Client: The target is a DUF1033 domain-containing protein from Staphylococcaceae: MFKVVLLTADYEGWWFFSDWQEHVQVTINCESYKEMELQYIKMCKLLDQKYKVKQTGKYGITSFYNTCDIRYCDDCDDDVQIYHTPLMLIDGKLCEEHVKYLNFLK

The starting nanobody, numbered sequentially along its chain, is: DVQLVESGGGLVQAGGSLRLSCAASGFTFSKRYMYWGRQAPGKGREWVSGINYAGSSTYYADSVKGRFTISRDNAKNTLYLQMNNLKPEDTALYYCARNANAVLGSGYWGQGTQVTVSS

Folding the sequences together gives this model.
């Protein structure tokens, strides 16, 4: 099963901690690898229009944010930076190649 | 105010071990993801390891995987890094952070503890 998910969390999605499902805001179910890549590129382009900072980590995964998007976390007694990270998943596992999208962001 | 105090660094021979500690205060430690980073002389900062608030999920840079172990004690508000089979390329200032972007130099991190590995 091919999916594109958008994580919105107080960490960049490339960390891919085991509780990542709790941070999923959008899920796009795709019928093929090619559809998954197209949906991933679309989501990255939309995020690039909305957020000023982008940073690339492991597996070529790009996280998008604005430095001013700081929220108070009552449970943490702390301020947290909010990140938006689109991910490609195959059979519930993280794809190890997101590098191709970087060529389309420029 | 948030404070992060690293300790446990020192001079060690290649193949040796060290255990780093990070004492945290000023926030609810048990509700924050925590990270270790390092900066070698003349080089940029790099991620070393990260851990979720429960300690059940961990991440390691490829260069340290299998040799380093991140852990936490939420009752003591303390983050740990067990470093085994140390190599000269592990020589760096090691610091902890409560935000991932702090590891790359855009947020707050602790003062750091120096680890020097001799060949």
């Amino acid at each position: 099963m091919f999916k594109v998910v958008l994580l919105t969390a107080d960490y960049e999605g490339w960390w891919f901690f085991s509780d990542w499902q709790e941070h999923v805001q959008v899920t796009i179910n795709c019928e093929s690898y090619k559809e998954m890549e197209l949906q991933y590129i679309k989501m990255c382009k939309l995020l690039d229009q909305k957020y000023k900072v982008k940073q690339t980590g492991k597996y070529g995964i790009t996280s998008f944010y604005n430095t001013c998007d700081i929220r108070y976390c009552d449970d943490c007694d702390d301020d947290v930076q909010i990140y938006h990270t689109p991910l490609m998943l195959i059979d519930g596992k993280l794809c190890e190649e997101h590098v191709k999208y970087l060529n389309f962001l420029k | 105010d948030v404070q992060l105090v690293e300790s446990g660094g020192g001079l060690v021979q290649a193949g040796g071990s060290l255990r780093l500690s990070c004492a945290a205060s000023g926030f609810t430690f048990s509700k924050r993801y925590m990270y270790w980073g390092r900066q070698a002389p003349g080089k940029g900062r790099e991620w070393v390891s990260g851990i979720n608030y429960a300690g059940s999920s961990t991440y390691y840079a490829d260069s340290v995987k299998g040799r380093f172990t991140i852990s936490r004690d939420n009752a003591k508000n303390t983050l740990y890094l067990q470093m085994n089979n140390l190599k000269p390329e592990d020589t760096a200032l090691y610091y902890c952070a409560r935000n991932a972007n702090a590891v790359l130099g855009s947020g707050y991190w602790g003062q750091g503890t120096q680890v020097t590995v001799s060949s």

Consultant: Every structure and every effect on binding here is a computational prediction, not a measurement.

Client: Would K31N disrupt binding to the target?

Consultant: Yes, predicted binding is weaker. The binder's Lys31, in CDR1, rests against the target's Asp75 and Cys76. Asparagine is shorter and uncharged, which may suit this acidic stretch less well. The starting design remains our baseline.

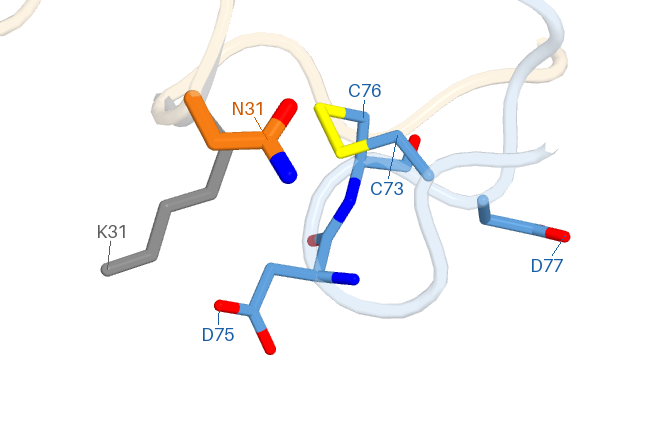
K31N overlaid on the earlier pose near target Cys73, Asp75, Cys76 and Asp77, with the old side chain gray, the new one orange and target residues blue. In every panel, a dashed line is a polar contact in that particular model; a bond that most other predictions lack is treated as absent in the text.

Client: Would a variant with G50L and A100D be preferred over the baseline?

Consultant: No, the baseline is predicted to bind far better. Gly50 in CDR2 grazes target Trp15 and Phe17, while Ala100 in CDR3 lies against Trp15. Leucine may crowd those rings, and aspartate would put a charge beside one. Either could be responsible.

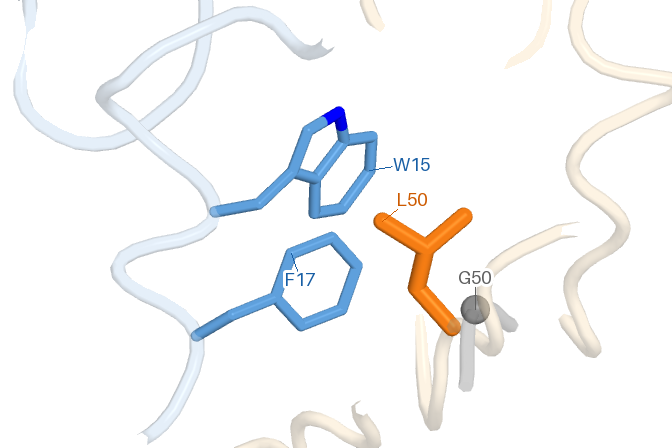
G50L beside target Trp15 and Phe17.

Client: Up, down or flat: binding after F27N, Y33T and G50I?

Consultant: Down, as modelled. In CDR1, Phe27 contacts target Asp78, while Tyr33 lies against target Tyr11 and Phe17 and hydrogen-bonds to Asp19 and His23. Smaller side chains probably cannot preserve all this, though added bulk at binder position 50 may share the blame.

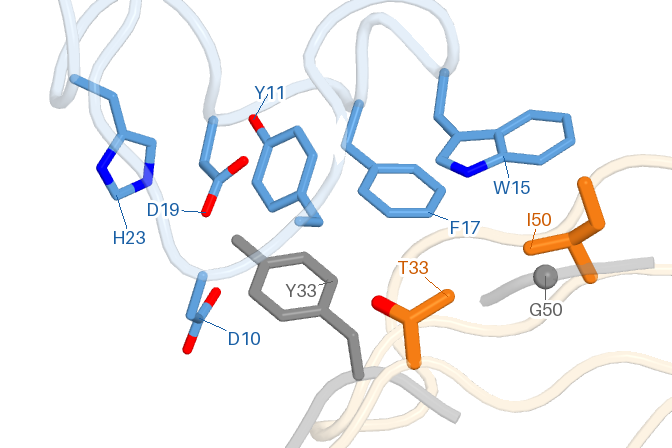
Y33T and G50I among target Tyr11, Trp15, Phe17, Asp19 and His23.

Client: Would a variant with R32F and G50M outcompete the baseline?

Consultant: No, it is expected to lose. Arg32 in CDR1 forms a salt bridge with target Asp78 and touches Cys76 and Val80. Phenylalanine cannot pair with that charge, but this step also enlarges binder Gly50, so the causes are entangled.

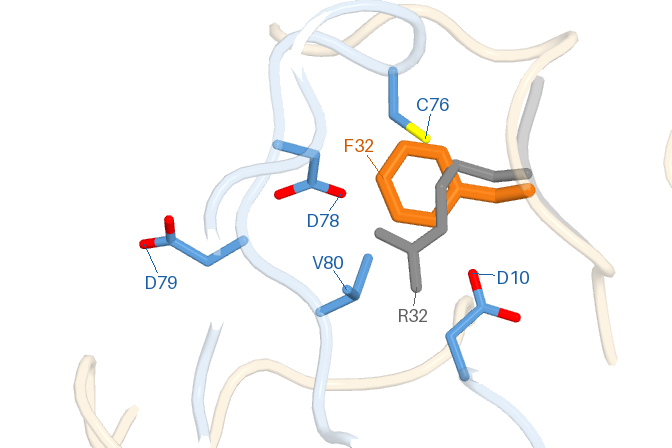
R32F overlaid on the earlier pose near target Asp10, Cys76, Asp78 and Val80.

Client: How would R32P alone change the interaction?

Consultant: It is predicted to weaken it. Proline cannot make the salt bridge to target Asp78 and may also distort CDR1. The variant has no reliable pose, so both explanations are inferences.

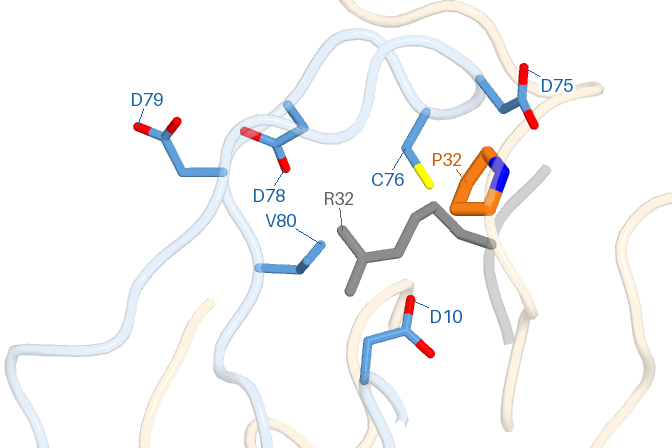
R32P near target Asp10, Cys76, Asp78 and Val80.

Client: Would S57T disrupt binding?

Consultant: Yes, computed binding falls. Ser57 in CDR2 sits against target Phe17 and Ser18, hydrogen-bonding to the latter's backbone. Threonine keeps the hydroxyl, so its extra methyl group may be too much for a snug site.

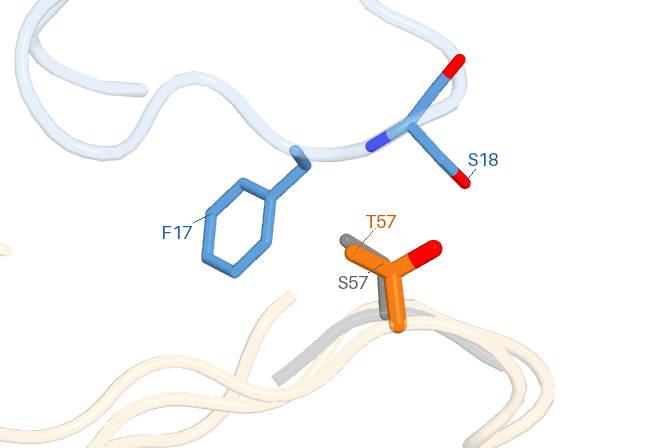
S57T overlaid on the earlier pose beside target Phe17 and Ser18.

Client: Would A100P be preferred over the baseline for engaging the target?

Consultant: Yes, it is predicted to bind better. Where alanine meets only target Trp15, proline also reaches Tyr11 and Glu12. Its ring plausibly fills the space more completely and may stiffen CDR3. A100P joins the baseline.

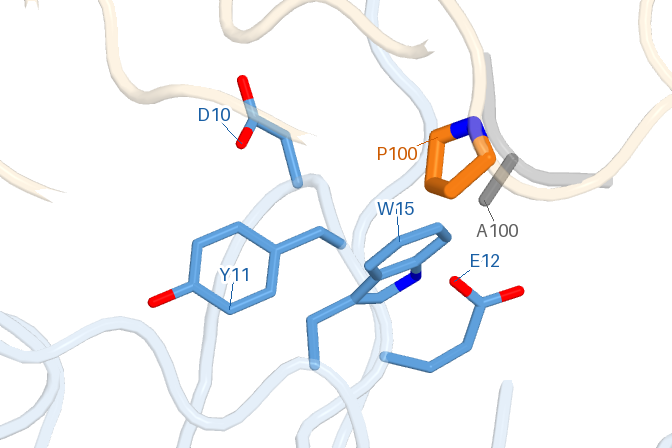
A100P among target Asp10, Tyr11, Glu12 and Trp15.

Client: Is binding up, down or flat after G50V and N52Y?

Consultant: Sharply down, by prediction. In CDR2, Val50 presses on target Trp15 and Phe17, while Tyr52 keeps asparagine's hydrogen bond to target Asp19 and adds packing against Tyr11, Phe17 and Asp19. However, the pose shifts. Despite new hydrogen bonds elsewhere, binder Phe27, Thr28 and Arg32 lose their respective contacts with target Asp78, Asp75 and Val80. Bulk on one side seems to pry the other loose.

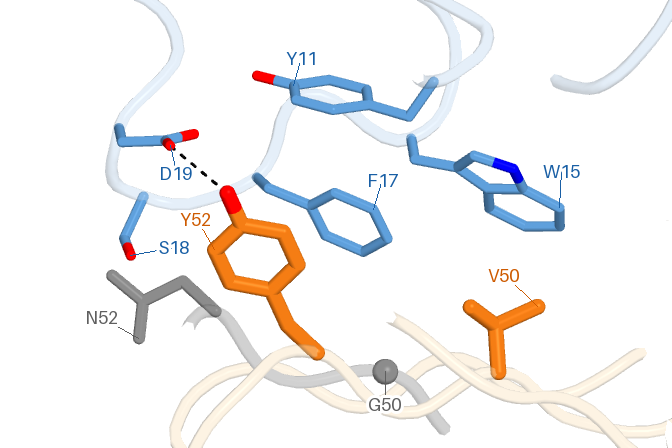
N52Y and G50V near target Tyr11, Trp15, Phe17 and Asp19.

Client: Would S57H with T58I outcompete the baseline?

Consultant: No, it is expected to lose heavily. Binder Ser57 now hydrogen-bonds to both backbone and side chain of target Ser18, an arrangement the larger histidine probably cannot copy. Binder Thr58 only brushes target Phe17, but its substitution may contribute.

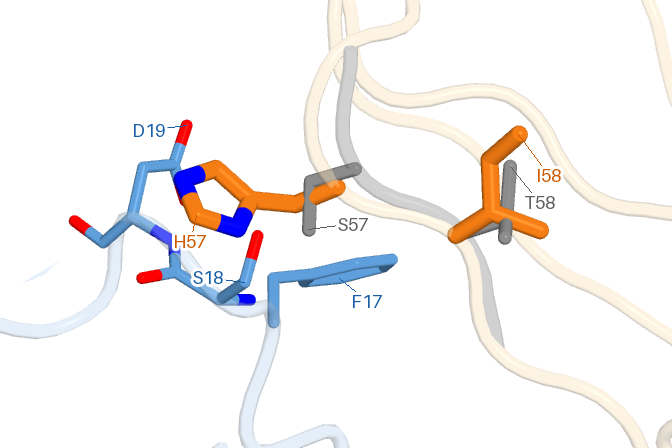
S57H and T58I overlaid on the earlier pose near target Phe17, Ser18 and Asp19.

Client: How would Y33F change the interaction?

Consultant: It would greatly weaken the modelled binding. Phenylalanine retains the ring that meets target Tyr11 and Phe17 but lacks the hydroxyl that bonds to Asp19 and His23. Since nothing else is changed, those hydrogen bonds look important.

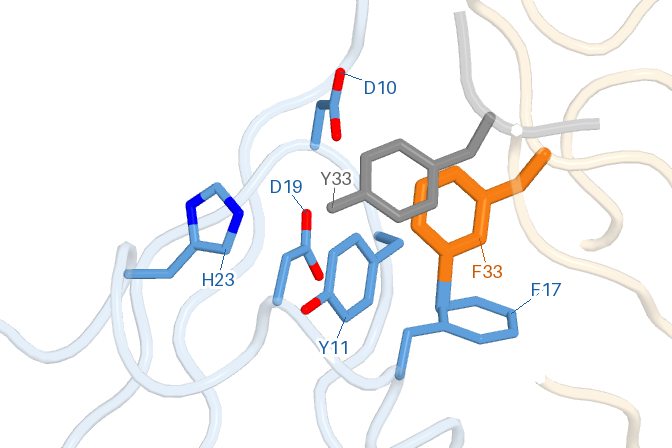
Y33F among target Tyr11, Phe17, Asp19 and His23.

Client: Would I51Y with L104T disrupt binding?

Consultant: Yes, severely, in the prediction. Leu104 in CDR3 leans on target Ile70 and Gln81, and threonine offers less reach and less nonpolar surface. Ile51 hardly meets target Phe17, but tyrosine there could unsettle CDR2. This step cannot separate the two.

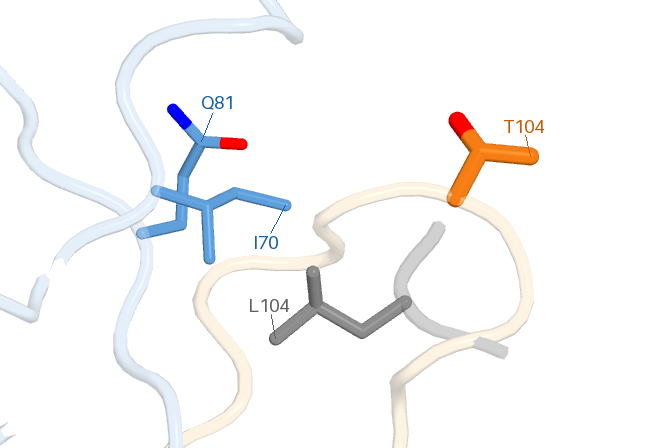
L104T overlaid on the earlier pose beside target Ile70 and Gln81.

Client: Would T28M be preferred over the baseline?

Consultant: No, computed binding strongly favors the baseline. Thr28 in CDR1 hydrogen-bonds through its hydroxyl to the backbone of target Asp75 and Cys76, alongside a backbone-to-backbone bond with Cys76. Methionine has no hydroxyl and may be too long for such a close approach.

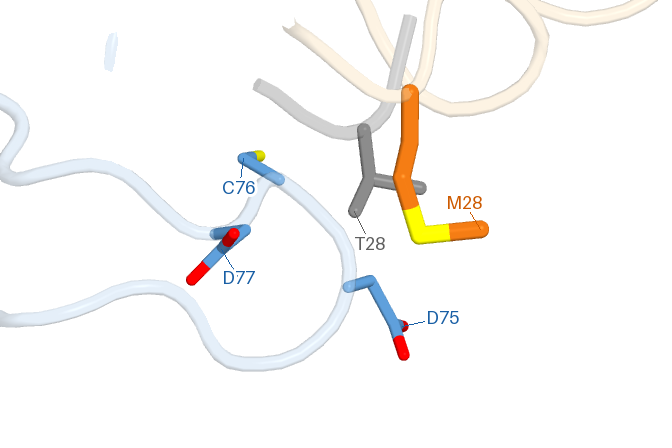
T28M beside target Asp75, Cys76 and Asp77.

Client: Up, down or flat after S57Q and T58I?

Consultant: Far down, as predicted. Glutamine can hydrogen-bond but probably overshoots serine's short reach to target Ser18. T58I again clouds the cause, although all three larger residues tried at binder position 57 appear in losing variants.

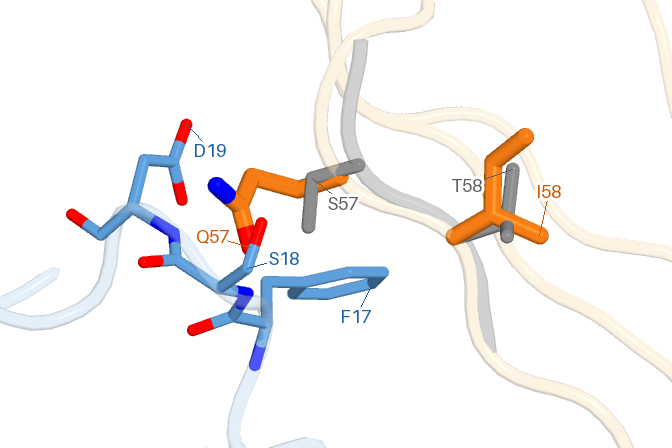
S57Q and T58I overlaid on the earlier pose near target Phe17, Ser18 and Asp19.

Client: Would Y53R with P100H outcompete the baseline?

Consultant: Yes, it is expected to. Tyr53 in CDR2 has no consistent partner, whereas arginine forms a salt bridge with target Glu22. His100 gives up proline's contact with target Tyr11 but touches and hydrogen-bonds to Glu12 and Trp15. Binder Asn52 also gains contact with target Phe17. Either substitution could explain the gain, and both enter the baseline.

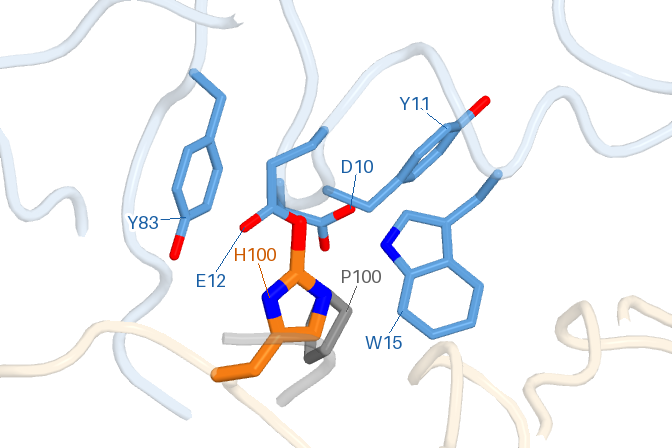
P100H among target Tyr11, Glu12, Trp15 and Tyr83.

Client: How would Y33F, G50R and Y108F change the interaction?

Consultant: They are predicted to weaken it greatly. Binder Tyr33 again loses the hydroxyl serving target Asp19 and His23, which could suffice. Arginine at position 50 may also crowd target Trp15 and Phe17. Tyr108 in CDR3 only skims target Asp78 and Asp79, and its role is unclear.

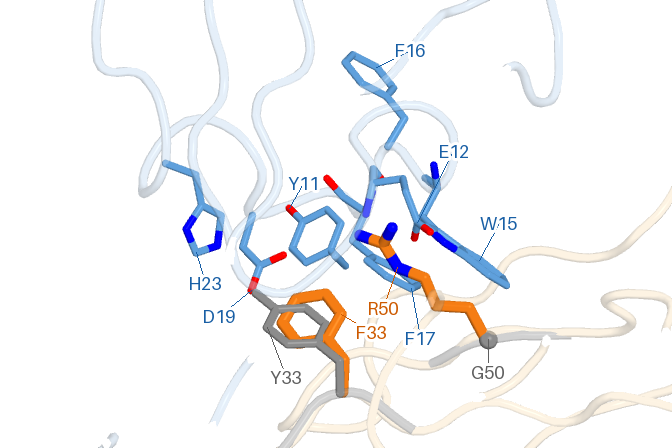
Y33F and G50R overlaid on the earlier pose near target Trp15, Phe17, Asp19 and His23.

Client: Would R53Y with H100S disrupt binding?

Consultant: Yes, modelled binding drops steeply. Restoring tyrosine removes the charge that pairs with target Glu22, and serine probably covers less of target Glu12 and Trp15 than histidine does. Their separate costs are unknown.

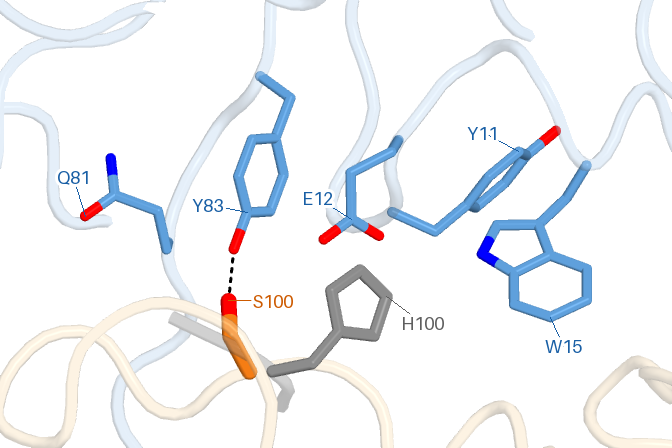
H100S near target Tyr11, Glu12, Trp15 and Tyr83.

Client: Would a variant with A54D, H100P and G105P be preferred over the baseline?

Consultant: Yes, it is predicted to bind better. Pro100 lies against target Tyr11 and Trp15, but histidine's hydrogen bonds disappear, as does binder Asn52's contact with target Phe17. Positions 54 in CDR2 and 105 in CDR3 make no lasting target contact before or after, so the contacts do not explain the gain. The prolines might steady the loop. All three substitutions are carried forward.

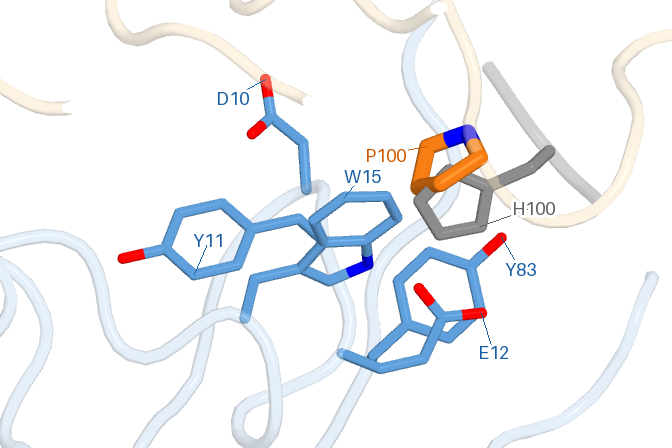
H100P among target Tyr11, Glu12, Trp15 and Tyr83.

Client: Up, down or flat: binding after A102I and G107A?

Consultant: About flat, by prediction. Neither CDR3 position engages the target consistently, with the old residue or the new. Elsewhere, binder Asn52 regains target Phe17, while binder Ser57 loses a hydrogen bond to target Ser18. The baseline stays.

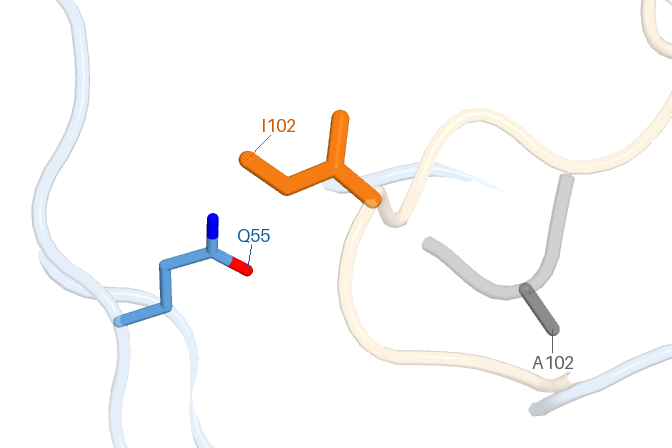
A102I near target Gln55, with the old binder overlaid on the new pose.

Client: Which design comes out best overall?

Consultant: The one carrying Y53R, A54D, A100P and G105P, which has a confidently modelled interface and is predicted to bind far better than the start: DVQLVESGGGLVQAGGSLRLSCAASGFTFSKRYMYWGRQAPGKGREWVSGINRDGSSTYYADSVKGRFTISRDNAKNTLYLQMNNLKPEDTALYYCARNPNAVLPSGYWGQGTQVTVSS

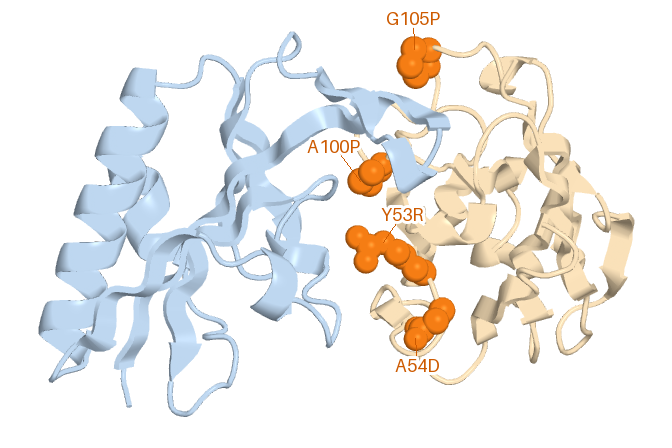
The whole final complex, with the target pale blue, the binder pale orange and side chains that differ from the start as orange spheres.

Client: What does this target want from a binder?

Consultant: The predictions favor close packing around the target's aromatic Tyr11, Trp15 and Phe17, supplied by binder Tyr33, Tyr35, Trp47, Tyr59 and Pro100. Proline at 100 is the only gain isolated by a single substitution, though histidine there also appears in an improved design.

They also favor precisely placed hydroxyls: binder Tyr33 for target Asp19 and His23, Thr28 for the target backbone at Asp75 and Cys76, and a small Ser57 for target Ser18. The target's acidic residues appear to suit positive partners, with binder Lys31 beside Asp75, Arg32 and Arg98 pairing with Asp78, and Arg53 with Glu22.

The predictions argue against removing those hydroxyls, replacing binder Lys31 or Arg32 with the neutral residues tried, or enlarging Ser57. Binder Gly50 also looks best left alone, since every variant enlarging it loses, although always alongside other substitutions. Extra local contacts may not pay if they displace the rest of the interface.